A tryptophan just ahead of the two active-site cysteines was the landmark of this site on Ligilactobacillus thioredoxin. The binder was a nanobody, and both chains are numbered sequentially, without an antibody numbering scheme.

Target: MNSETFAHKTAQGLVLVDFYADWCGPCKLLAPVLKTLEQEFGEQIKFVKVDVQQDQDLAVANNVMSIPTMLLFVDGVAKEKLTGYKHLADMRQYLTSKLEQYS

Starting nanobody: EVQLVESGGGLVQAGGSLRLSCAASGRTSGIKKVGWFRQAPGKERTFVARIDWSDGSTYYADSVKGRFTISRDNAKNTVYLQMNSLKPEDTAIYYCAALRPLSPYQYTPYWGQGTQVTVSS

Predicted starting complex, target first:
């Protein structure tokens, strides 16, 4: 995914971007968590994934220093940053809170 | 921090061979997986090969199986990519990449600057 495509995907509304790599253990644990959350929140929050080993420049441009890292974009601006694996229950509470905060 | 430096790239005729090196320096303890990726002009970067230290497993993209071999020199903190039977479609910048665990919950990614491989007909 190039920078133009990334900007388009994050331009409007709430977008949760997962910066990951396929052979990163904690990233592999987070993947099913985000799949479940997309089923629950997908009508309100767009879910985007960035493979940092393919898209190194996007990771650097967004100051991603560890993986997994999630950025929450609000209308094209990165407002929130979560580093490391998070459990489903914690993420559900987080996203519920952010929908209230930014909606 | 960790620094990765690729070397061994160059110009070679089709059917020829090259050996790429990825030398790791700095805080290299804990690096458990090192891989090679390549990017041809105007194309996305794609996976080539990976070696997992924990069990010695190697993994290859289908396009290079049987022609490329990834290996490690334990004493030198260096990973090699032996490239045989090179084809013009192997022309690309080759990048070394590594992951280092930071905690049970997150890894730090590292990339090299790349080395150019050009295979002429």
């Amino acid at each position: 995914m190039n920078s133009e495509t990334f900007a388009h995907k994050t331009a409007q509304g709430l977008v949760l971007v997962d910066f990951y790599a396929d052979w990163c253990g904690p990233c592999k644990l987070l993947a099913p968590v985000l799949k479940t959350l997309e089923q629950e929140f997908g009508e309100q929050i767009k879910f985007v994934k960035v493979d940092v080993q393919q898209d190194q420049d996007l990771a650097v441009a967004n100051n991603v220093m560890s993986i997994p890292t999630m950025l929450l974009f609000v209308d094209g601006v990165a407002k929130e940053k979560l580093t490391g694996y998070k459990h489903l229950a914690d993420m559900r509470q987080y996203l519920t809170s952010k929908l209230e905060q930014y909606s | 921090e960790v620094q990765l430096v690729e070397s061994g790239g160059g110009l070679v005729q089709a059917g020829g061979s090259l050996r790429l090196s990825c030398a790791a320096s700095g805080r290299t303890s804990g690096i458990k997986k090192v891989g090679w990726f390549r990017q041809a002009p105007g194309k996305e970067r794609t996976f080539v090969a990976r070696i997992d230290w924990s069990d010695g497993s190697t993994y290859y993209a289908d396009s290079v199986k049987g022609r490329f071999t990834i290996s490690r020199d334990n004493a030198k903190n260096t990973v090699y990519l032996q490239m045989n039977s090179l084809k013009p479609e192997d022309t690309a910048i080759y990048y070394c990449a590594a992951l280092r665990p930071l905690s049970p919950y997150q890894y730090t990614p590292y990339w090299g600057q790349g080395t150019q491989v050009t295979v002429s007909s």

The nanobody gathered around that tryptophan, Trp23, and laid its CDR3 loop along the target's Pro26, Ile67 and Tyr85. All structures and binding outcomes here were computed, and none was measured. Below, edited residues are the nanobody's and the residues they touch are the target's.

## Arg50→Ile

Arg50, in CDR2, lay against Trp23. Isoleucine was predicted to impair binding severely. The nanobody adopted another pose, with Ile50 on Val60, suggesting that arginine had helped to set the original orientation.

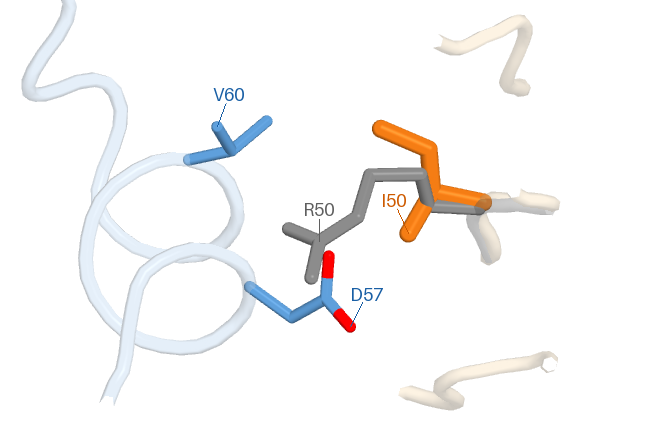
Arg50→Ile with target Asp57 and Val60, showing the old side chain in gray, the new in orange and target residues in blue. The close-ups each come from a single predicted structure, whose polar contacts are dashed; a bond that most other predictions lack is treated as absent in the text.

## Tyr107→His

Tyr107, in CDR3, covered Cys24 and Pro26 and formed a backbone-to-backbone hydrogen bond with Ile67. The histidine variant ranked worse. It kept these contacts, and the binder's Gln106 gained a hydrogen bond to Ser66, so the contacts did not explain the decline.

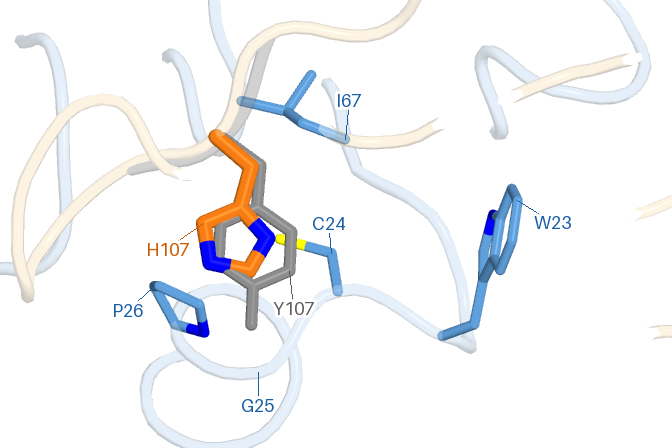
Tyr107→His with target Cys24, Pro26 and Ile67.

## Tyr107→Arg

The same tyrosine, on Cys24 and Pro26, next became arginine. Predicted binding was greatly reduced, and no reliable pose emerged. Target Pro26 lies near a helix's amino end, whose partial positive charge may disfavor a cation.

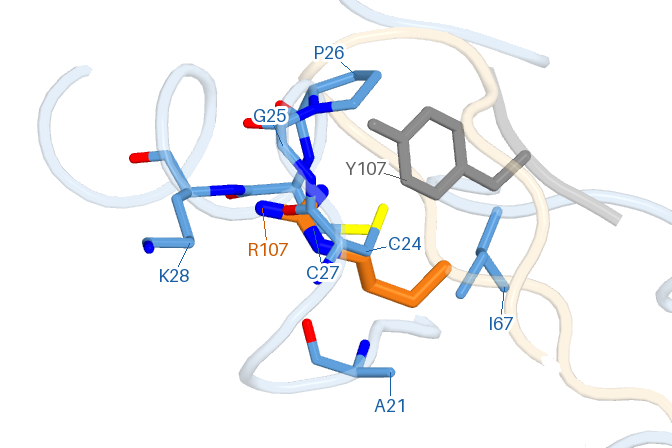
Tyr107→Arg overlaid near target Cys24, Pro26 and Lys28.

## Lys33→Arg

Lys33, in CDR1, rested on Trp23 and hydrogen-bonded to its backbone. Arginine ranked far worse. The pose changed, and Arg33 bonded to Gln56 instead. The charge was conserved, so the broader guanidinium group probably fitted poorly beside the tryptophan.

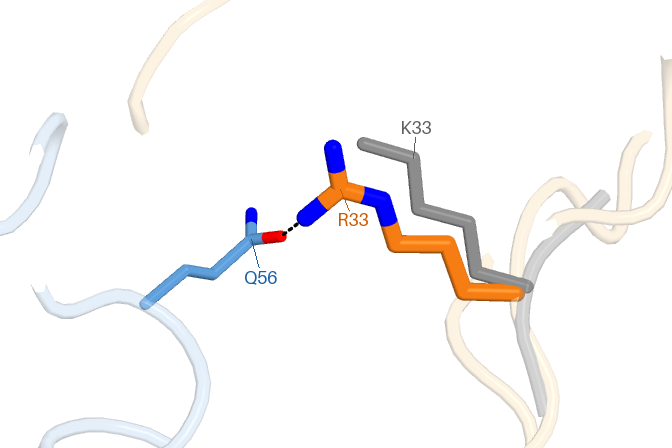
Lys33→Arg with target Gln56.

## Tyr105→Asp

Tyr105, in CDR3, leaned on Tyr85, and their backbones were hydrogen-bonded. Aspartate was predicted to improve binding, and this variant became the running best. Asp105 kept both interactions and also touched Gly84, while the binder's Gln106 traded a hydrogen bond with the Gly84 backbone for one with Ser66. A short, acidic side chain may have let the loop settle more comfortably.

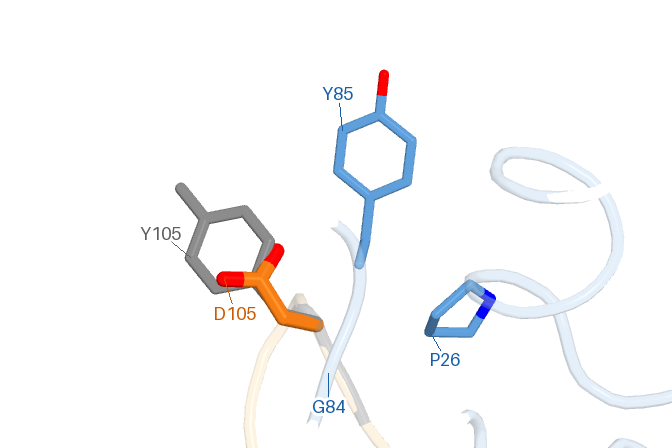
Tyr105→Asp with target Gly84 and Tyr85.

## Arg50→Leu

With Asp105 carried forward, leucine replaced the arginine lying on Trp23. The variant was far inferior by the score. Leu50 met Asp57 and Val60 in a different pose. As with isoleucine, a shorter hydrocarbon apparently could not hold the tryptophan in the same way.

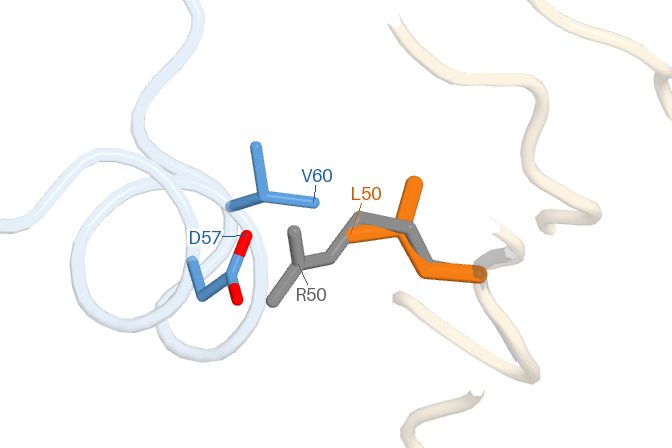
Arg50→Leu with target Asp57 and Val60.

## Gln106→His

Gln106, in CDR3, touched Ser66 and Gly84 and hydrogen-bonded to the serine. Histidine was predicted to destabilize the complex greatly. It touched both residues but lacked the bond, and the binder's Asp105 left Gly84. A rigid ring probably could not match the reach of the flexible amide.

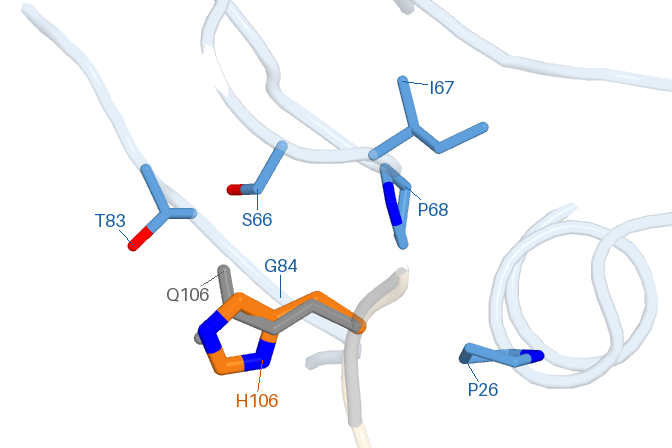
Gln106→His with target Ser66 and Gly84.

## Asp105→Met

Asp105 contacted Gly84 and Tyr85, with a backbone bond to the latter. With methionine, predicted binding was sharply reduced. The Tyr85 interactions survived, but the Gly84 contact disappeared, as did a hydrogen bond from the binder's Glu44 to the Met1 backbone. Like tyrosine, methionine was larger and uncharged, and either property may have counted against it.

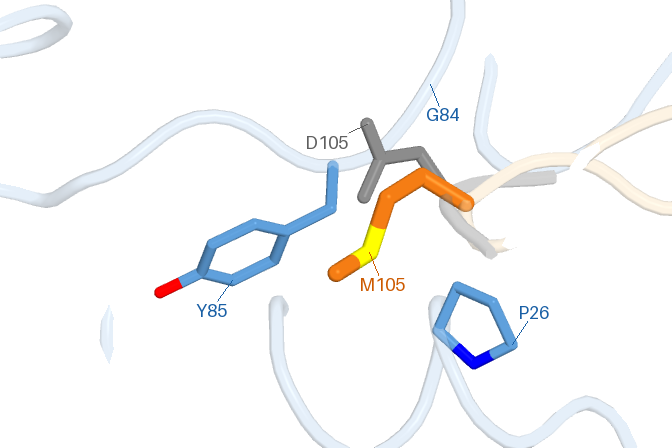
Asp105→Met with target Gly84 and Tyr85.

## Arg50→Phe

Phenylalanine was then substituted for the arginine against Trp23. It ranked far worse. Phe50 still met the tryptophan, and the binder's Ala97 joined it, but the binder's Gln106 lost packing on Ser66. Covering Trp23 was apparently insufficient, and arginine's charge, absent from all these replacements, probably mattered.

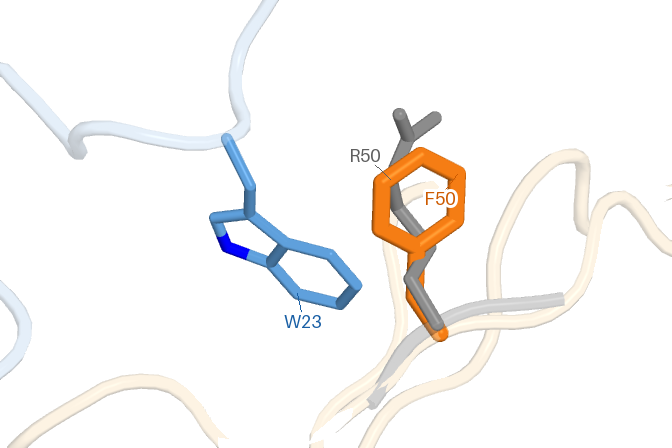
Arg50→Phe with target Trp23.

## Leu99→Tyr

Leu99, in CDR3, nestled against Trp23 and Cys24. Tyrosine was predicted to impair binding heavily, and the model could not place the nanobody with confidence. The phenol ring may have been too bulky for this space.

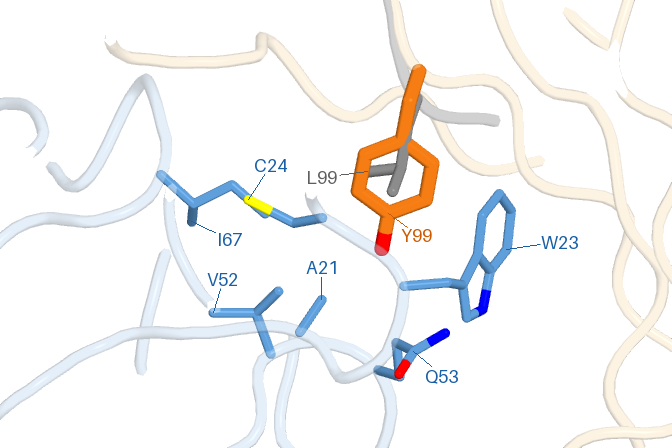
Leu99→Tyr with target Ala21, Trp23 and Cys24.

## Tyr107→Leu

Leucine replaced the tyrosine that covered Cys24 and Pro26 and bonded to Ile67. The variant was far inferior by the score, with no dependable pose. Hydrophobicity alone seemed not to satisfy this position.

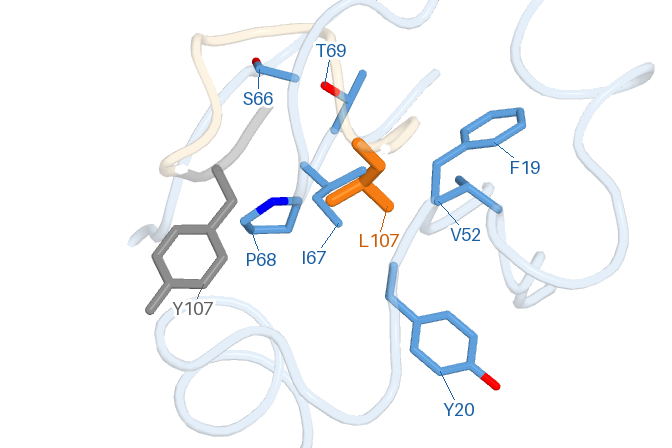
Tyr107→Leu overlaid near target Ser66, Ile67 and Pro68.

## Tyr107→Glu

The tyrosine over Cys24 and Pro26 was next exchanged for glutamate. This edit was predicted to stabilize the complex and joined Asp105 in the running best. Glu107 preserved the packing and the Ile67 backbone bond. In the binder's framework, Phe37 moved from Trp23 to Gln54, and Trp111 reached Ala59. A carboxylate plausibly suited the exposed backbone amides at the start of the target helix, offering a charge that tyrosine, histidine, arginine and leucine could not.

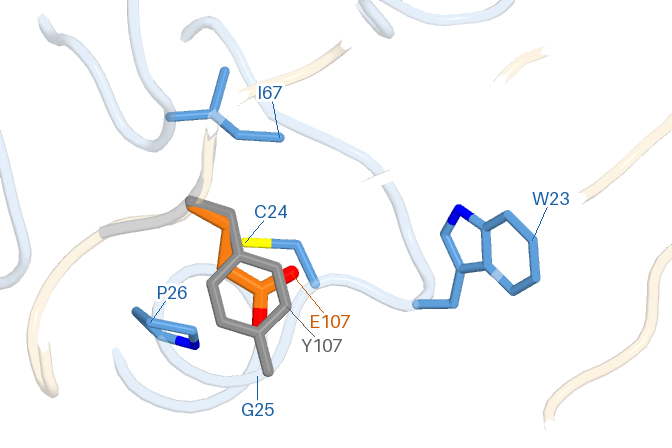
Tyr107→Glu with target Cys24, Gly25, Pro26 and Ile67.

## Leu99→Phe

Leu99 now touched Ala21 as well as Trp23 and Cys24. Phenylalanine ranked far worse. It kept those partners and added Gln53 and Ile67, but the binder's Phe37 left Gln54 and its Glu44 left Met1. The larger ring probably made its extra contacts by displacing other parts of the interface.

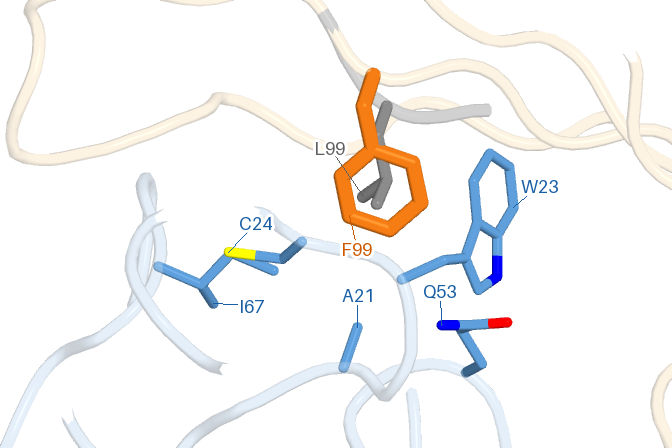
Leu99→Phe with target Trp23, Cys24, Gln53 and Ile67.

## Thr108→Val

Thr108, in CDR3, only grazed Met65. Predicted binding was reduced with valine. Val108 brushed Met65 and Ser66, while the binder's Trp111 lost its packing and hydrogen bond with Val52 and bonded to Gln56. Those distant shifts may have been responsible, although the local contacts did not explain them.

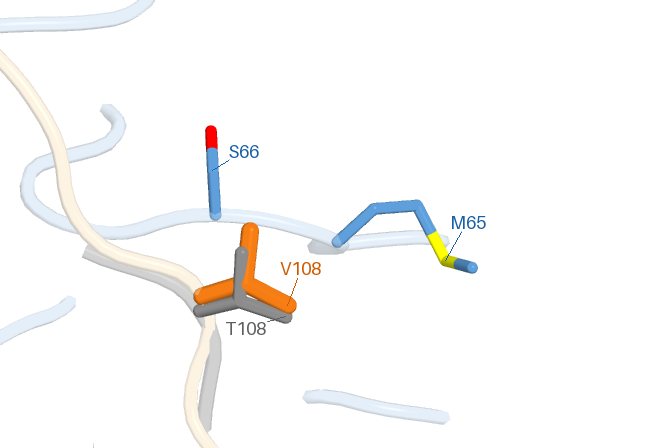
Thr108→Val with target Met65 and Ser66.

## Thr108→Asp

Aspartate was also tried in place of the threonine skimming Met65. It was predicted to destabilize the complex markedly. Asp108 made only glancing contact with Met65 and Ser66, and the binder's Phe37 and Glu44 lost Gln54 and Met1, respectively. Its charge may have lacked a suitable partner here.

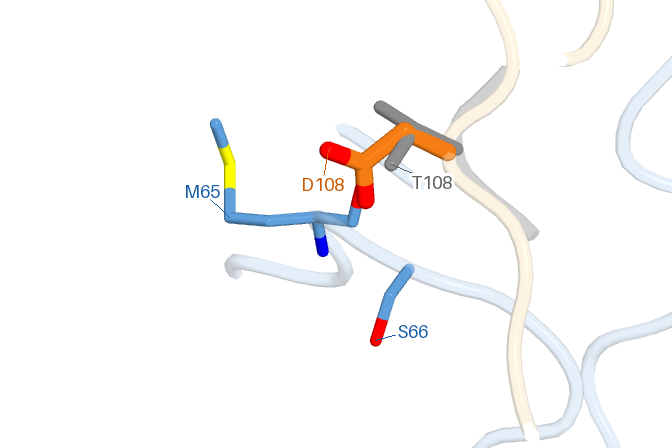
Thr108→Asp with target Met65 and Ser66.

## Ala97→Ile

Ala97, at the base of CDR3, scarcely reached Gln53. The isoleucine variant was superior by the score and became the running best, retaining Asp105 and Glu107. Ile97 packed against Gln53, probably filling space that a methyl group had left empty.

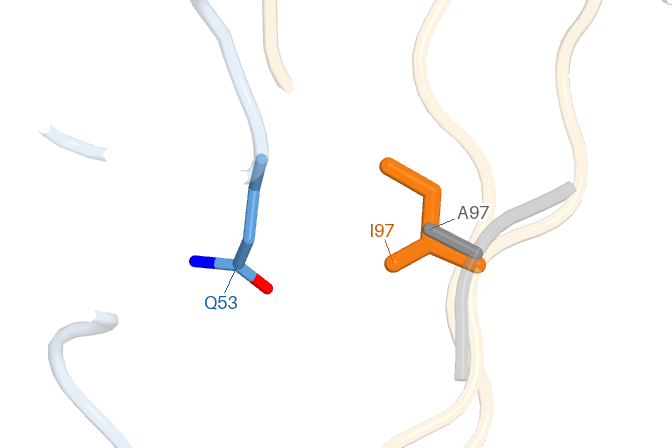
Ala97→Ile with target Gln53.

## Leu99→Ala

Leu99, still on Trp23 and Cys24, was shortened to alanine. Predicted binding was greatly reduced. Ala99 hardly met Trp23, and although the binder's Ile97 now touched that residue, its Arg50 lost a salt bridge with Asp22. Taken with the aromatic variants, this suggested a space sized for leucine.

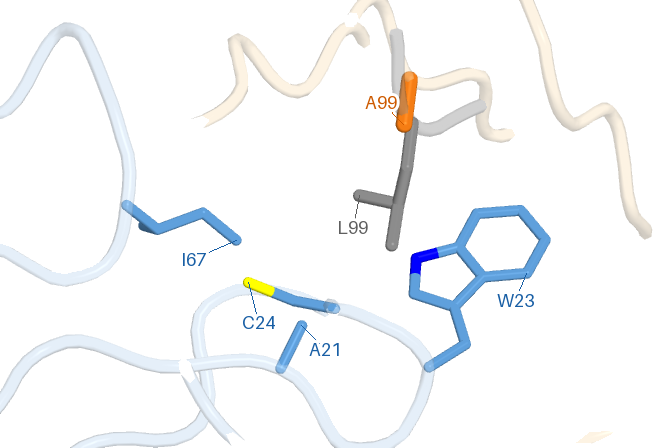
Leu99→Ala with target Trp23 and Cys24.

## Thr108→Ile

Thr108, lightly touching Met65 and Ser66, became isoleucine. Predicted binding was essentially unchanged, and threonine was kept. Ile108 remained just as peripheral, while the binder's Asp105 lost contact with Gly84. Why isoleucine was tolerated when valine had not been was unclear, though the two were tested on different backgrounds.

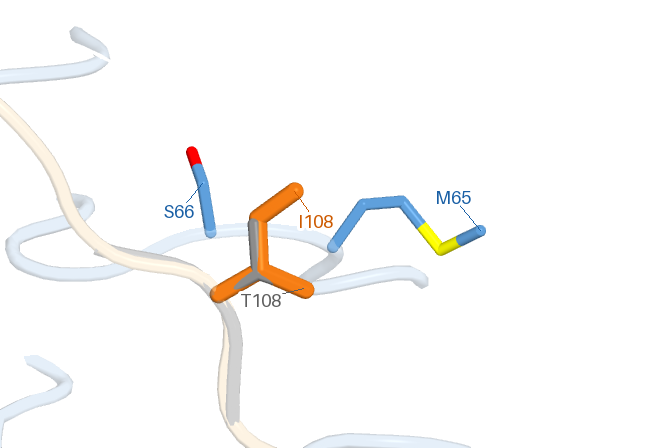
Thr108→Ile with target Met65 and Ser66.

## What the predictions favored

The best design overall combined Ala97→Ile, Tyr105→Asp and Tyr107→Glu. It ranked far better than the start, and its interface was predicted with confidence.

Final nanobody: EVQLVESGGGLVQAGGSLRLSCAASGRTSGIKKVGWFRQAPGKERTFVARIDWSDGSTYYADSVKGRFTISRDNAKNTVYLQMNSLKPEDTAIYYCIALRPLSPDQETPYWGQGTQVTVSS

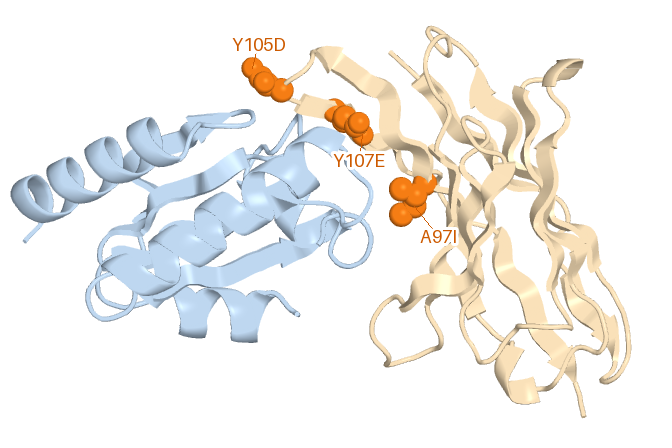
The final complex, with the target in pale blue, the nanobody in pale orange and the side chains at 97, 105 and 107 as orange spheres.

The predictions favored a binder that surrounded target Trp23 with closely fitted side chains: lysine at 33 to bond to its backbone, leucine at 99 to span it and Cys24, and arginine at 50, which also paired with target Asp22.

Along CDR3, they favored a short acid at 105 beside target Gly84 and Tyr85, glutamine at 106 for Ser66, and glutamate at 107, which in the final model hydrogen-bonded to the Gly25 backbone. Main-chain bonds to target Ile67 and Tyr85 secured this stretch. Isoleucine at 97 supplied hydrophobic bulk against Gln53, while the binder's Phe37, Arg45, Pro109 and Trp111, which were never edited, covered the target around Val52 to Ala59.

The predictions argued against hydrophobic replacements at binder position 50, arginine at 33, aromatic or very small residues at 99, methionine at 105, histidine at 106, and histidine, arginine or leucine at 107. Acidity was favored only in particular places, since aspartate at the peripheral position 108 ranked far below threonine.